The target is a DUF3788 domain-containing protein from Lacrimispora sp.

Target sequence: MYERLLDKSIRPNITNMIEWCGESGTLFTELKQFMTEVKNAQNEIRFPYGNGYGWCVTYRKNQKLLCDVFPECGALNVMLRLSDDSFQKAYSSLTQYTQEQIDARYPCGNGGWIHDRITNKKHLDDIMKLLALK

Starting minibinder sequence: MKIEELSKEEVEKKLREYVEKIENEKLSNKEQDEIFLDIKKLVERLNEVFSGELNEKQRELIKQFLFFSKFSSDLESAKEILKMYFAAQ

Predicted starting complex, target first:
Amino acid sequence: MYERLLDKSIRPNITNMIEWCGESGTLFTELKQFMTEVKNAQNEIRFPYGNGYGWCVTYRKNQKLLCDVFPECGALNVMLRLSDDSFQKAYSSLTQYTQEQIDARYPCGNGGWIHDRITNKKHLDDIMKLLALK
Amino acid sequence: MKIEELSKEEVEKKLREYVEKIENEKLSNKEQDEIFLDIKKLVERLNEVFSGELNEKQRELIKQFLFFSKFSSDLESAKEILKMYFAAQ
């Protein structure tokens, strides 16, 4: 359940990742389109954190990491950092699910990290609202 | 000079140099990854060898860095933590 692509010797392409997401493949595609067309981010397929995390797409703009997106069987998982102020600006506009991820964020300076599993459009919309603040 | 031979002051000097580099230079994706790994090793040395010479705020900040470095290589987060680390002296 929610298995990741963990074999470093088998590099996926974007199509492989979309297929791996299954029914959430359309969400993966929509997020990629948002990151490319709205955030003007560059993407790179990476295996950066070992077998605990697996293959991901890393999105960067102007030397800044915006997020890492991990395809999972049936889902995608987005890892991102925002300042505490940015999380608070968006908070009341988000679903309870996303608010709970923010509440449990890992502190990092004046902000924090969230690891947000996305399986539906409402949760994707939440993460795109957060990414818009980066 | 190898990281294992650096004094606390030499580690901190290198970390300050990386903060300036991140702020002032355009870095390729490869350069960003390499710099992050070097910062991680320097911060690991602060934690492993010099933690007793750090104040409570500095120790908290390097703990935050080492935790997120398990799942991220974000230079902006590294830079922000390091700037707070130096401001806490």

All structures and outcomes here reflect how a computation sees the interface; none was measured in a laboratory.

The first mutant carries Phe71→Thr in binder helix 3, where the phenyl ring rests against target Tyr53, Met79, Trp113 and His115. Following this replacement, the binder is predicted to bind far more weakly. No reliable binding mode emerges, probably because a small, polar threonine cannot cover this largely aromatic patch. The starting design remains the running best.

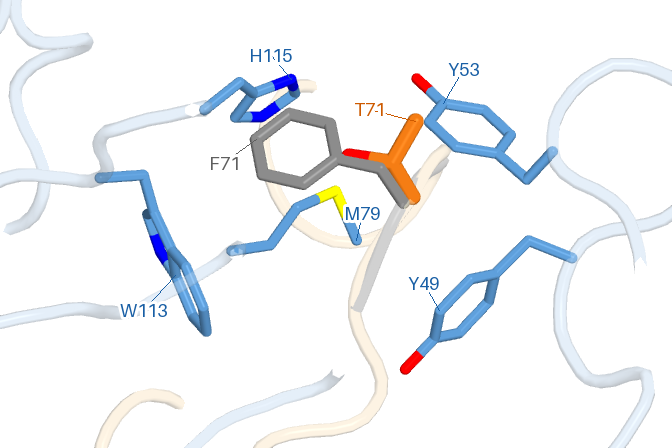
Phe71→Thr near target Tyr53, Met79, Trp113 and His115, with the old side chain gray, the new one orange and target residues blue. The close-ups each come from a single predicted structure, whose polar contacts are dashed; the text follows the consensus of the predictions, so the two can differ.

Phe71→Trp changes the same ring at the same patch. In silico, it should raise affinity, and it is carried forward. Trp71 keeps those contacts and reaches target Tyr106, suggesting that the larger indole fills the site better. Elsewhere, binder Glu76 meets target Lys64, while binder Glu25 loses its backbone hydrogen bond to target Gln63.

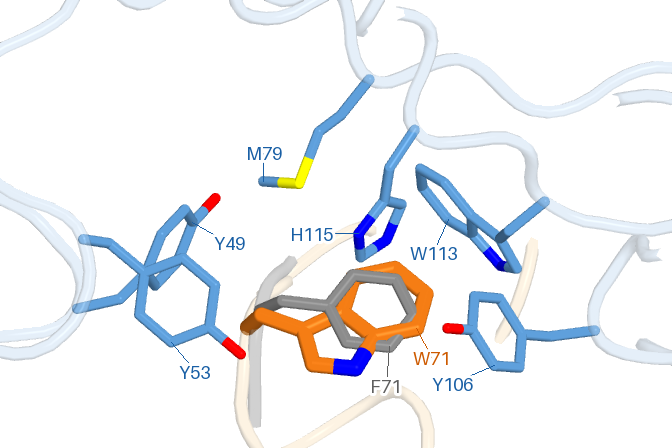
Phe71→Trp among target Tyr53, Met79, Tyr106, Trp113 and His115.

Leu27→Phe + Glu80→Asp alters a loop residue whose backbone hydrogen-bonds to target Gln63, and a helix 4 residue that forms a salt bridge with target Arg81 and a hydrogen bond to the target's Asn110 backbone. The pair is likely beneficial for predicted binding and joins the running best. Phe27 retains the backbone bond; Asp80 gives up Asn110 but keeps the salt bridge and lies against Arg81. The shorter acid may fit better, although neither replacement can be credited alone.

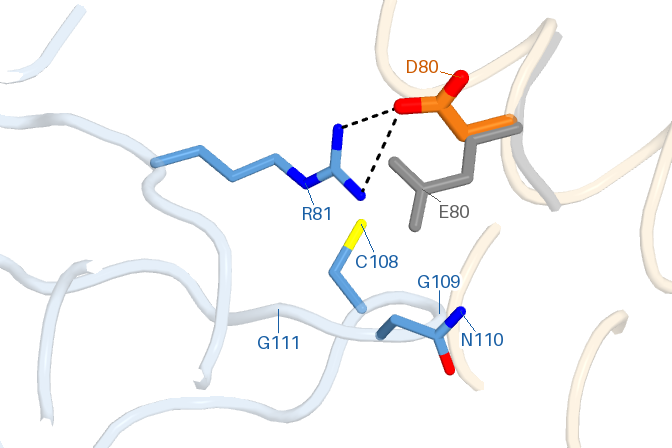
Glu80→Asp beside target Arg81 and Asn110.

Ser72→Trp enlarges a binder loop residue lying against target Trp113. It would seem to leave modelled affinity far lower, and serine stays. The binder cannot be placed with confidence, plausibly because there is no room for an indole here.

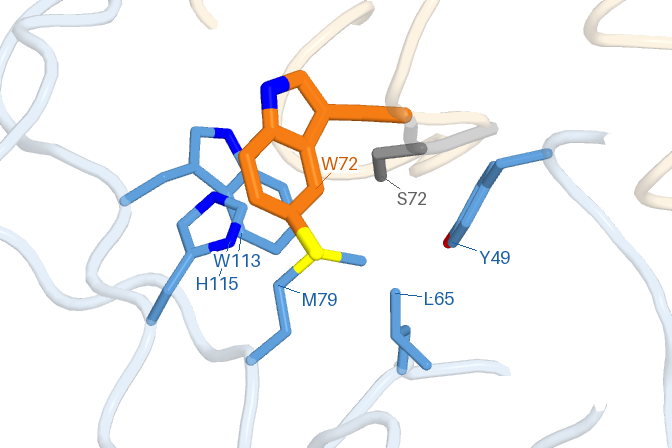
Ser72→Trp with target Tyr49, Leu65 and Trp113.

Gln64→Ile + Asp80→Glu changes both the acid paired with target Arg81 and a helix 3 glutamine that touches target Pro107 and hydrogen-bonds to the target's Gly109 backbone. Predicted affinity is severely compromised, and both replacements are dropped. No dependable complex results. Since earlier designs accommodate Glu80, losing the glutamine's hydrogen bond is the likelier cause, though this mutant does not isolate it.

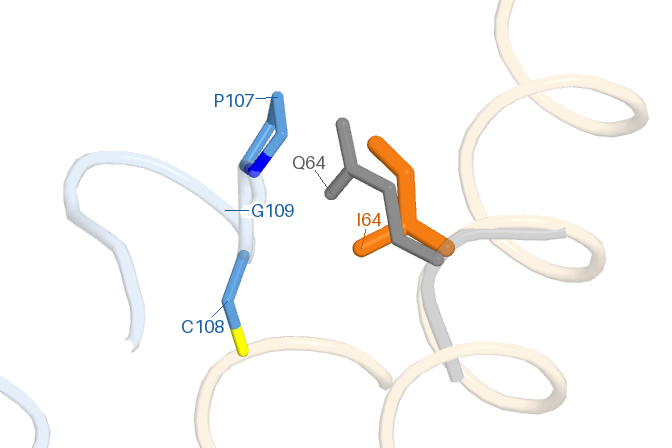
Gln64→Ile beside target Pro107, Cys108 and Gly109.

Ser77→Gln lengthens a helix 4 residue that only grazes target Arg81, Cys108 and Trp113. With this replacement, the binder is expected to bind much more weakly, so Ser77 is retained. The mutant's placement is uncertain; the serine's light contacts may conceal a space too tight for glutamine.

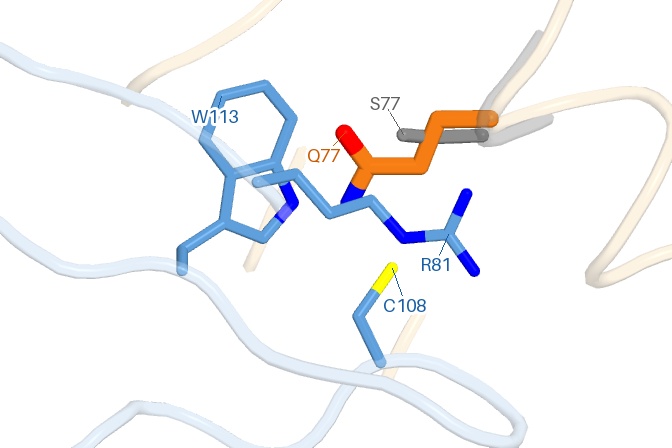
Ser77→Gln near target Arg81, Cys108 and Trp113.

Asp80→Asn puts an amide in place of the carboxylate paired with target Arg81. By computation, it should lower affinity sharply, and it is not kept. No convincing bound arrangement is found. Because asparagine is nearly the same size as aspartate, the negative charge is probably what matters.

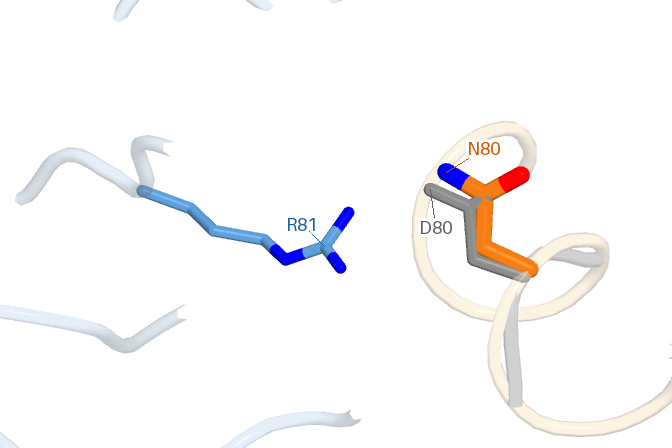
Asp80→Asn opposite target Arg81.

Glu25→Tyr + Trp71→Ile changes a loop residue that brushes target Gln63, along with the indole now contacting target Tyr49, Tyr53, Met79, Trp113 and His115. Relative to the running best, the pair is likely very detrimental to modelled binding and is discarded. The complex is left undefined. Loss of the aromatic ring would agree with the Thr71 result, but a contribution from Tyr25 cannot be excluded.

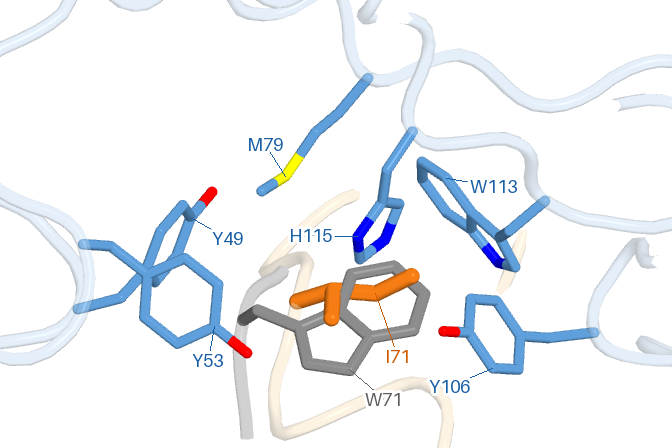
Trp71→Ile among target Tyr49, Tyr53, Met79, Trp113 and His115.

Gln64→Val acts alone on the glutamine that engages target Pro107 and Gly109. It appears to leave predicted affinity much lower, and Gln64 stays. The binder adopts a different orientation, with Val64 against target Phe34, Val38 and Ala132. A valine side chain cannot hydrogen-bond, so the original arrangement may have lost an anchor.

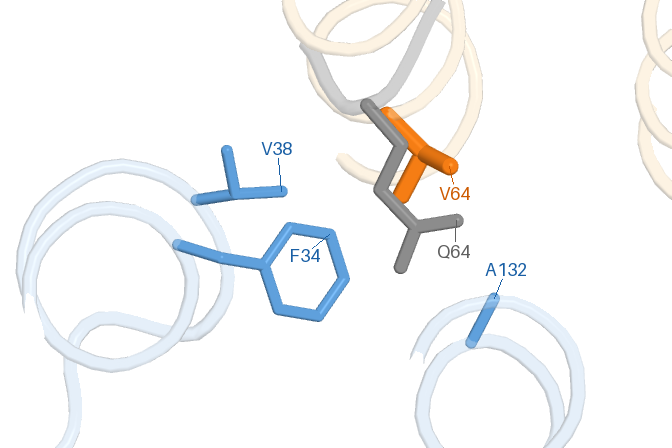
Gln64→Val with target Phe34, Val38 and Ala132.

Asp74→Glu extends a binder loop residue that sits against target Leu65 and Trp113. Computed affinity is compromised, so aspartate is retained. Glu74 keeps both contacts and adds a salt bridge to target Lys134, while binder Met84 loses touch with target Asn110. The new ion pair may not repay a disturbed fit elsewhere.

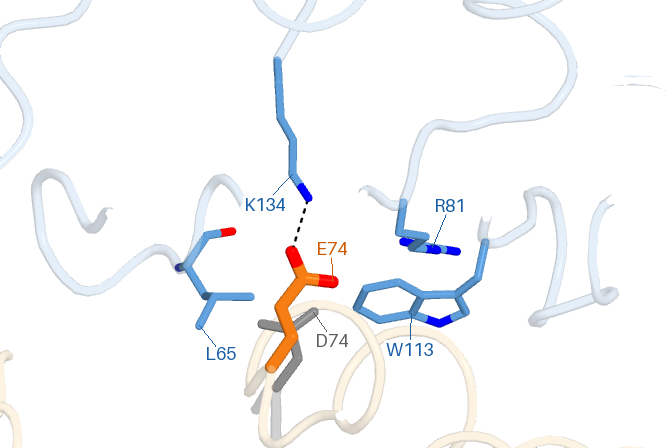
Asp74→Glu near target Leu65, Trp113 and Lys134.

Met84→Glu places a charge in helix 4, where methionine covers target loop residues Gly109 and Asn110. Following the replacement, predicted binding is weaker, and Met84 stays. Glu84 still touches Gly109 and hydrogen-bonds to both the backbone and side chain of Asn110. These bonds perhaps fail to offset lost nonpolar packing and the cost of stripping water from a carboxylate.

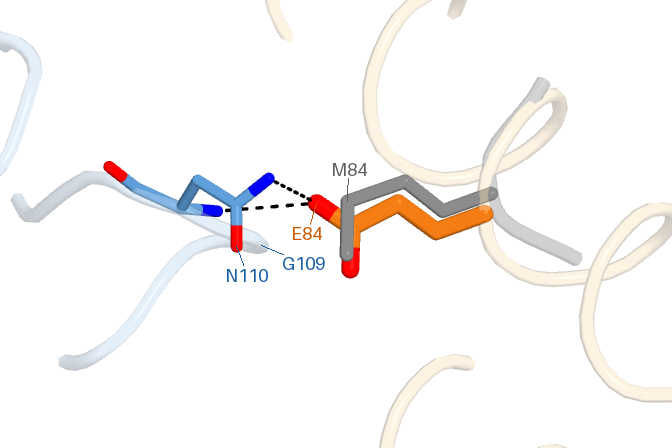
Met84→Glu beside target Gly109 and Asn110.

Phe67→Ile exchanges a helix 3 ring that leans on target Tyr106 for a branched aliphatic group. In silico, this should raise affinity, and the mutant becomes the running best. Ile67 still meets Tyr106, while binder Trp71 loses contact with target Tyr49. The contacts do not explain the gain.

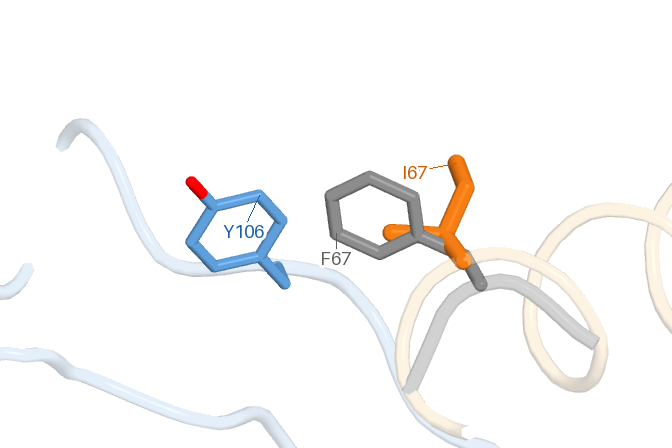
Phe67→Ile against target Tyr106.

Ser77→Thr adds a methyl group to a serine that now touches and hydrogen-bonds to target Arg81. It is likely highly detrimental to computed binding and is set aside. Thr77 contacts target Arg81 and Trp113 without the hydrogen bond, and binder Gln64 gains contact with target Cys108. Together with the Gln77 result, this suggests little tolerance for extra bulk.

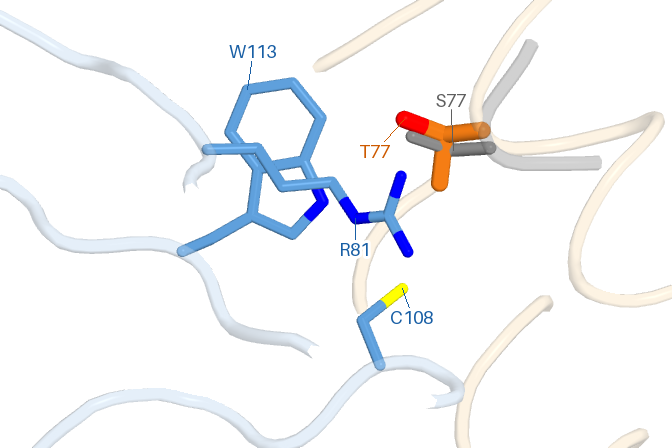
Ser77→Thr with target Arg81, Cys108 and Trp113.

Gln64→His introduces an imidazole where glutamine meets target Pro107 and the Gly109 backbone. It would seem to leave expected affinity far lower, so glutamine remains. No trustworthy placement is obtained. Histidine can form hydrogen bonds, but presumably lacks the reach and geometry of the flexible amide.

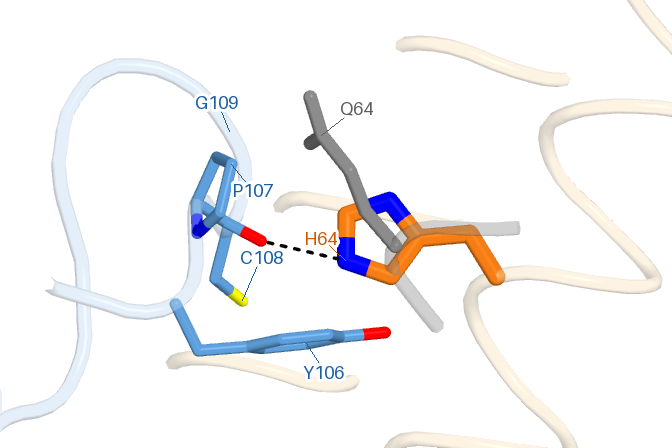
Gln64→His near target Tyr106, Pro107, Cys108 and Gly109.

Ser72→Ala removes the hydroxyl from the loop residue next to target Trp113. Predicted affinity is improved, and alanine is carried forward. Ala72 preserves that contact, and binder Gln32 now rests against target Gln63. A small nonpolar group probably suits the target's indole while avoiding the crowding inferred for Trp72.

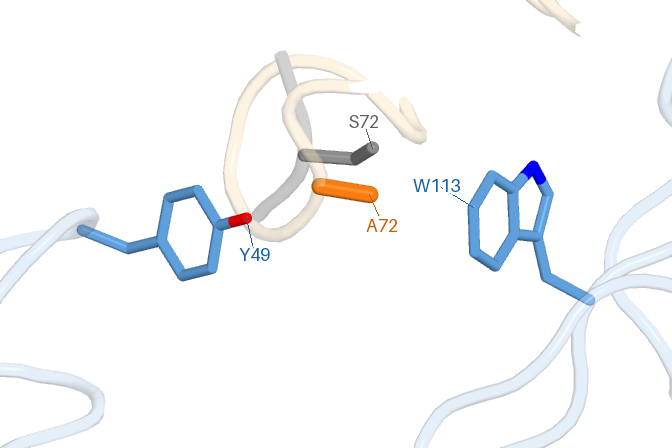
Ser72→Ala beside target Tyr49 and Trp113.

Glu76→Tyr + Ile81→Met changes two helix 4 residues, the first skimming target Lys64 and Arg81 and the second contacting target Cys108. After these replacements, the binder is predicted to bind far more weakly, and neither is kept. With no reliable complex to inspect, the effects of losing an acid near basic residues and reshaping a nonpolar contact cannot be separated.

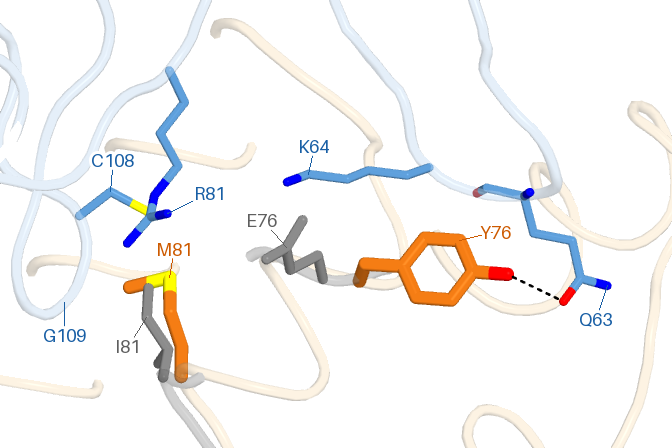
Glu76→Tyr + Ile81→Met near target Lys64, Arg81 and Cys108.

Trp71→Leu + Ala72→Phe shrinks the residue on the target's aromatic patch and enlarges its neighbor against target Trp113. In silico, the pair should lower affinity greatly, and the running best is unchanged. The binding mode is unresolved. Earlier mutants make both underfilling at binder position 71 and crowding at 72 plausible.

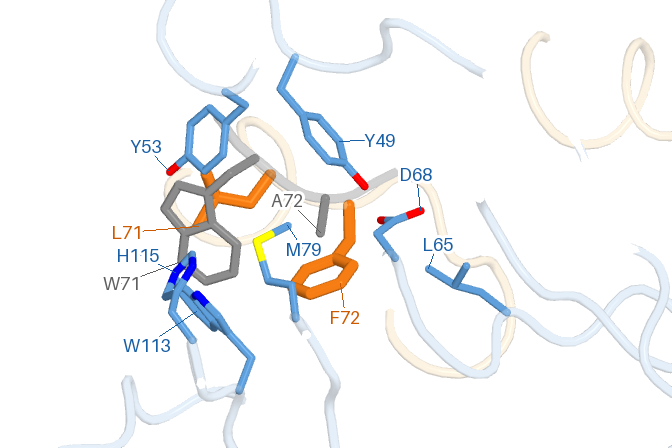
Trp71→Leu + Ala72→Phe among target Tyr53, Met79, Trp113 and His115.

Asp74→Tyr puts an aromatic ring at the loop position touching target Leu65 and Trp113. Relative to the running best, it is likely very detrimental to predicted binding and is not adopted. The binder has no well-defined position. As glutamate also fares worse, this site may need a short side chain.

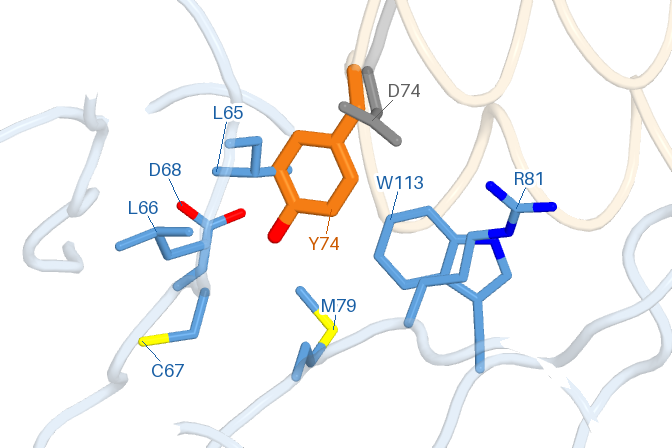
Asp74→Tyr with target Leu65, Asp68, Arg81 and Trp113.

The best design overall carries Leu27→Phe + Phe67→Ile + Phe71→Trp + Ser72→Ala + Glu80→Asp. Its interface is modelled with confidence, and it is predicted to bind far better than the starting design.

Final sequence: MKIEELSKEEVEKKLREYVEKIENEKFSNKEQDEIFLDIKKLVERLNEVFSGELNEKQRELIKQFLIFSKWASDLESAKDILKMYFAAQ

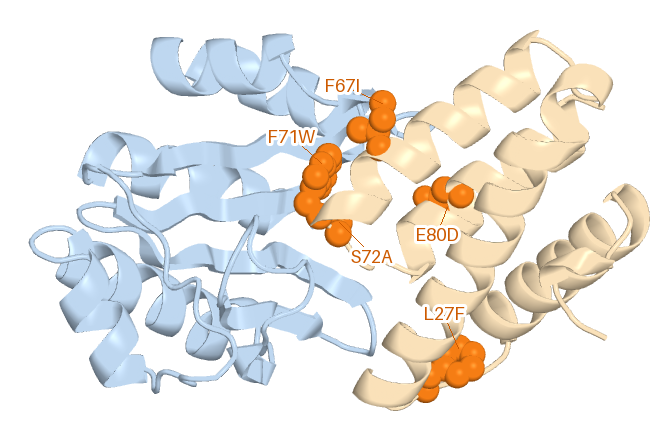
The final complex, with the target pale blue, the binder pale orange and side chains that differ from the start as orange spheres.

The predictions favor a large aromatic residue at binder position 71, with tryptophan covering target Tyr53, Met79, Tyr106, Trp113 and His115. Around it they favor compact binder residues: Ala72 against target Trp113, Asp74 against target Leu65 and Trp113, and Ser77 beside target Arg81. The preferred polar anchors are an acid at binder position 80, paired with target Arg81, and binder Gln64, bonded to the target's Gly109 backbone. Nonpolar Ile67, Ile81 and Met84 of the binder cover target Tyr106, Cys108 and the Gly109–Asn110 loop, respectively. Binder Asn29 and Asp33 add polar links to target Glu44, Arg60 and Arg46, although their importance is untested.

The predictions disfavor shrinking binder residue 71, adding bulk at 72, 74 or 77, neutralizing 80, replacing Gln64 or putting an acid at 84. An extra salt bridge or hydrogen bond does not by itself make a better design.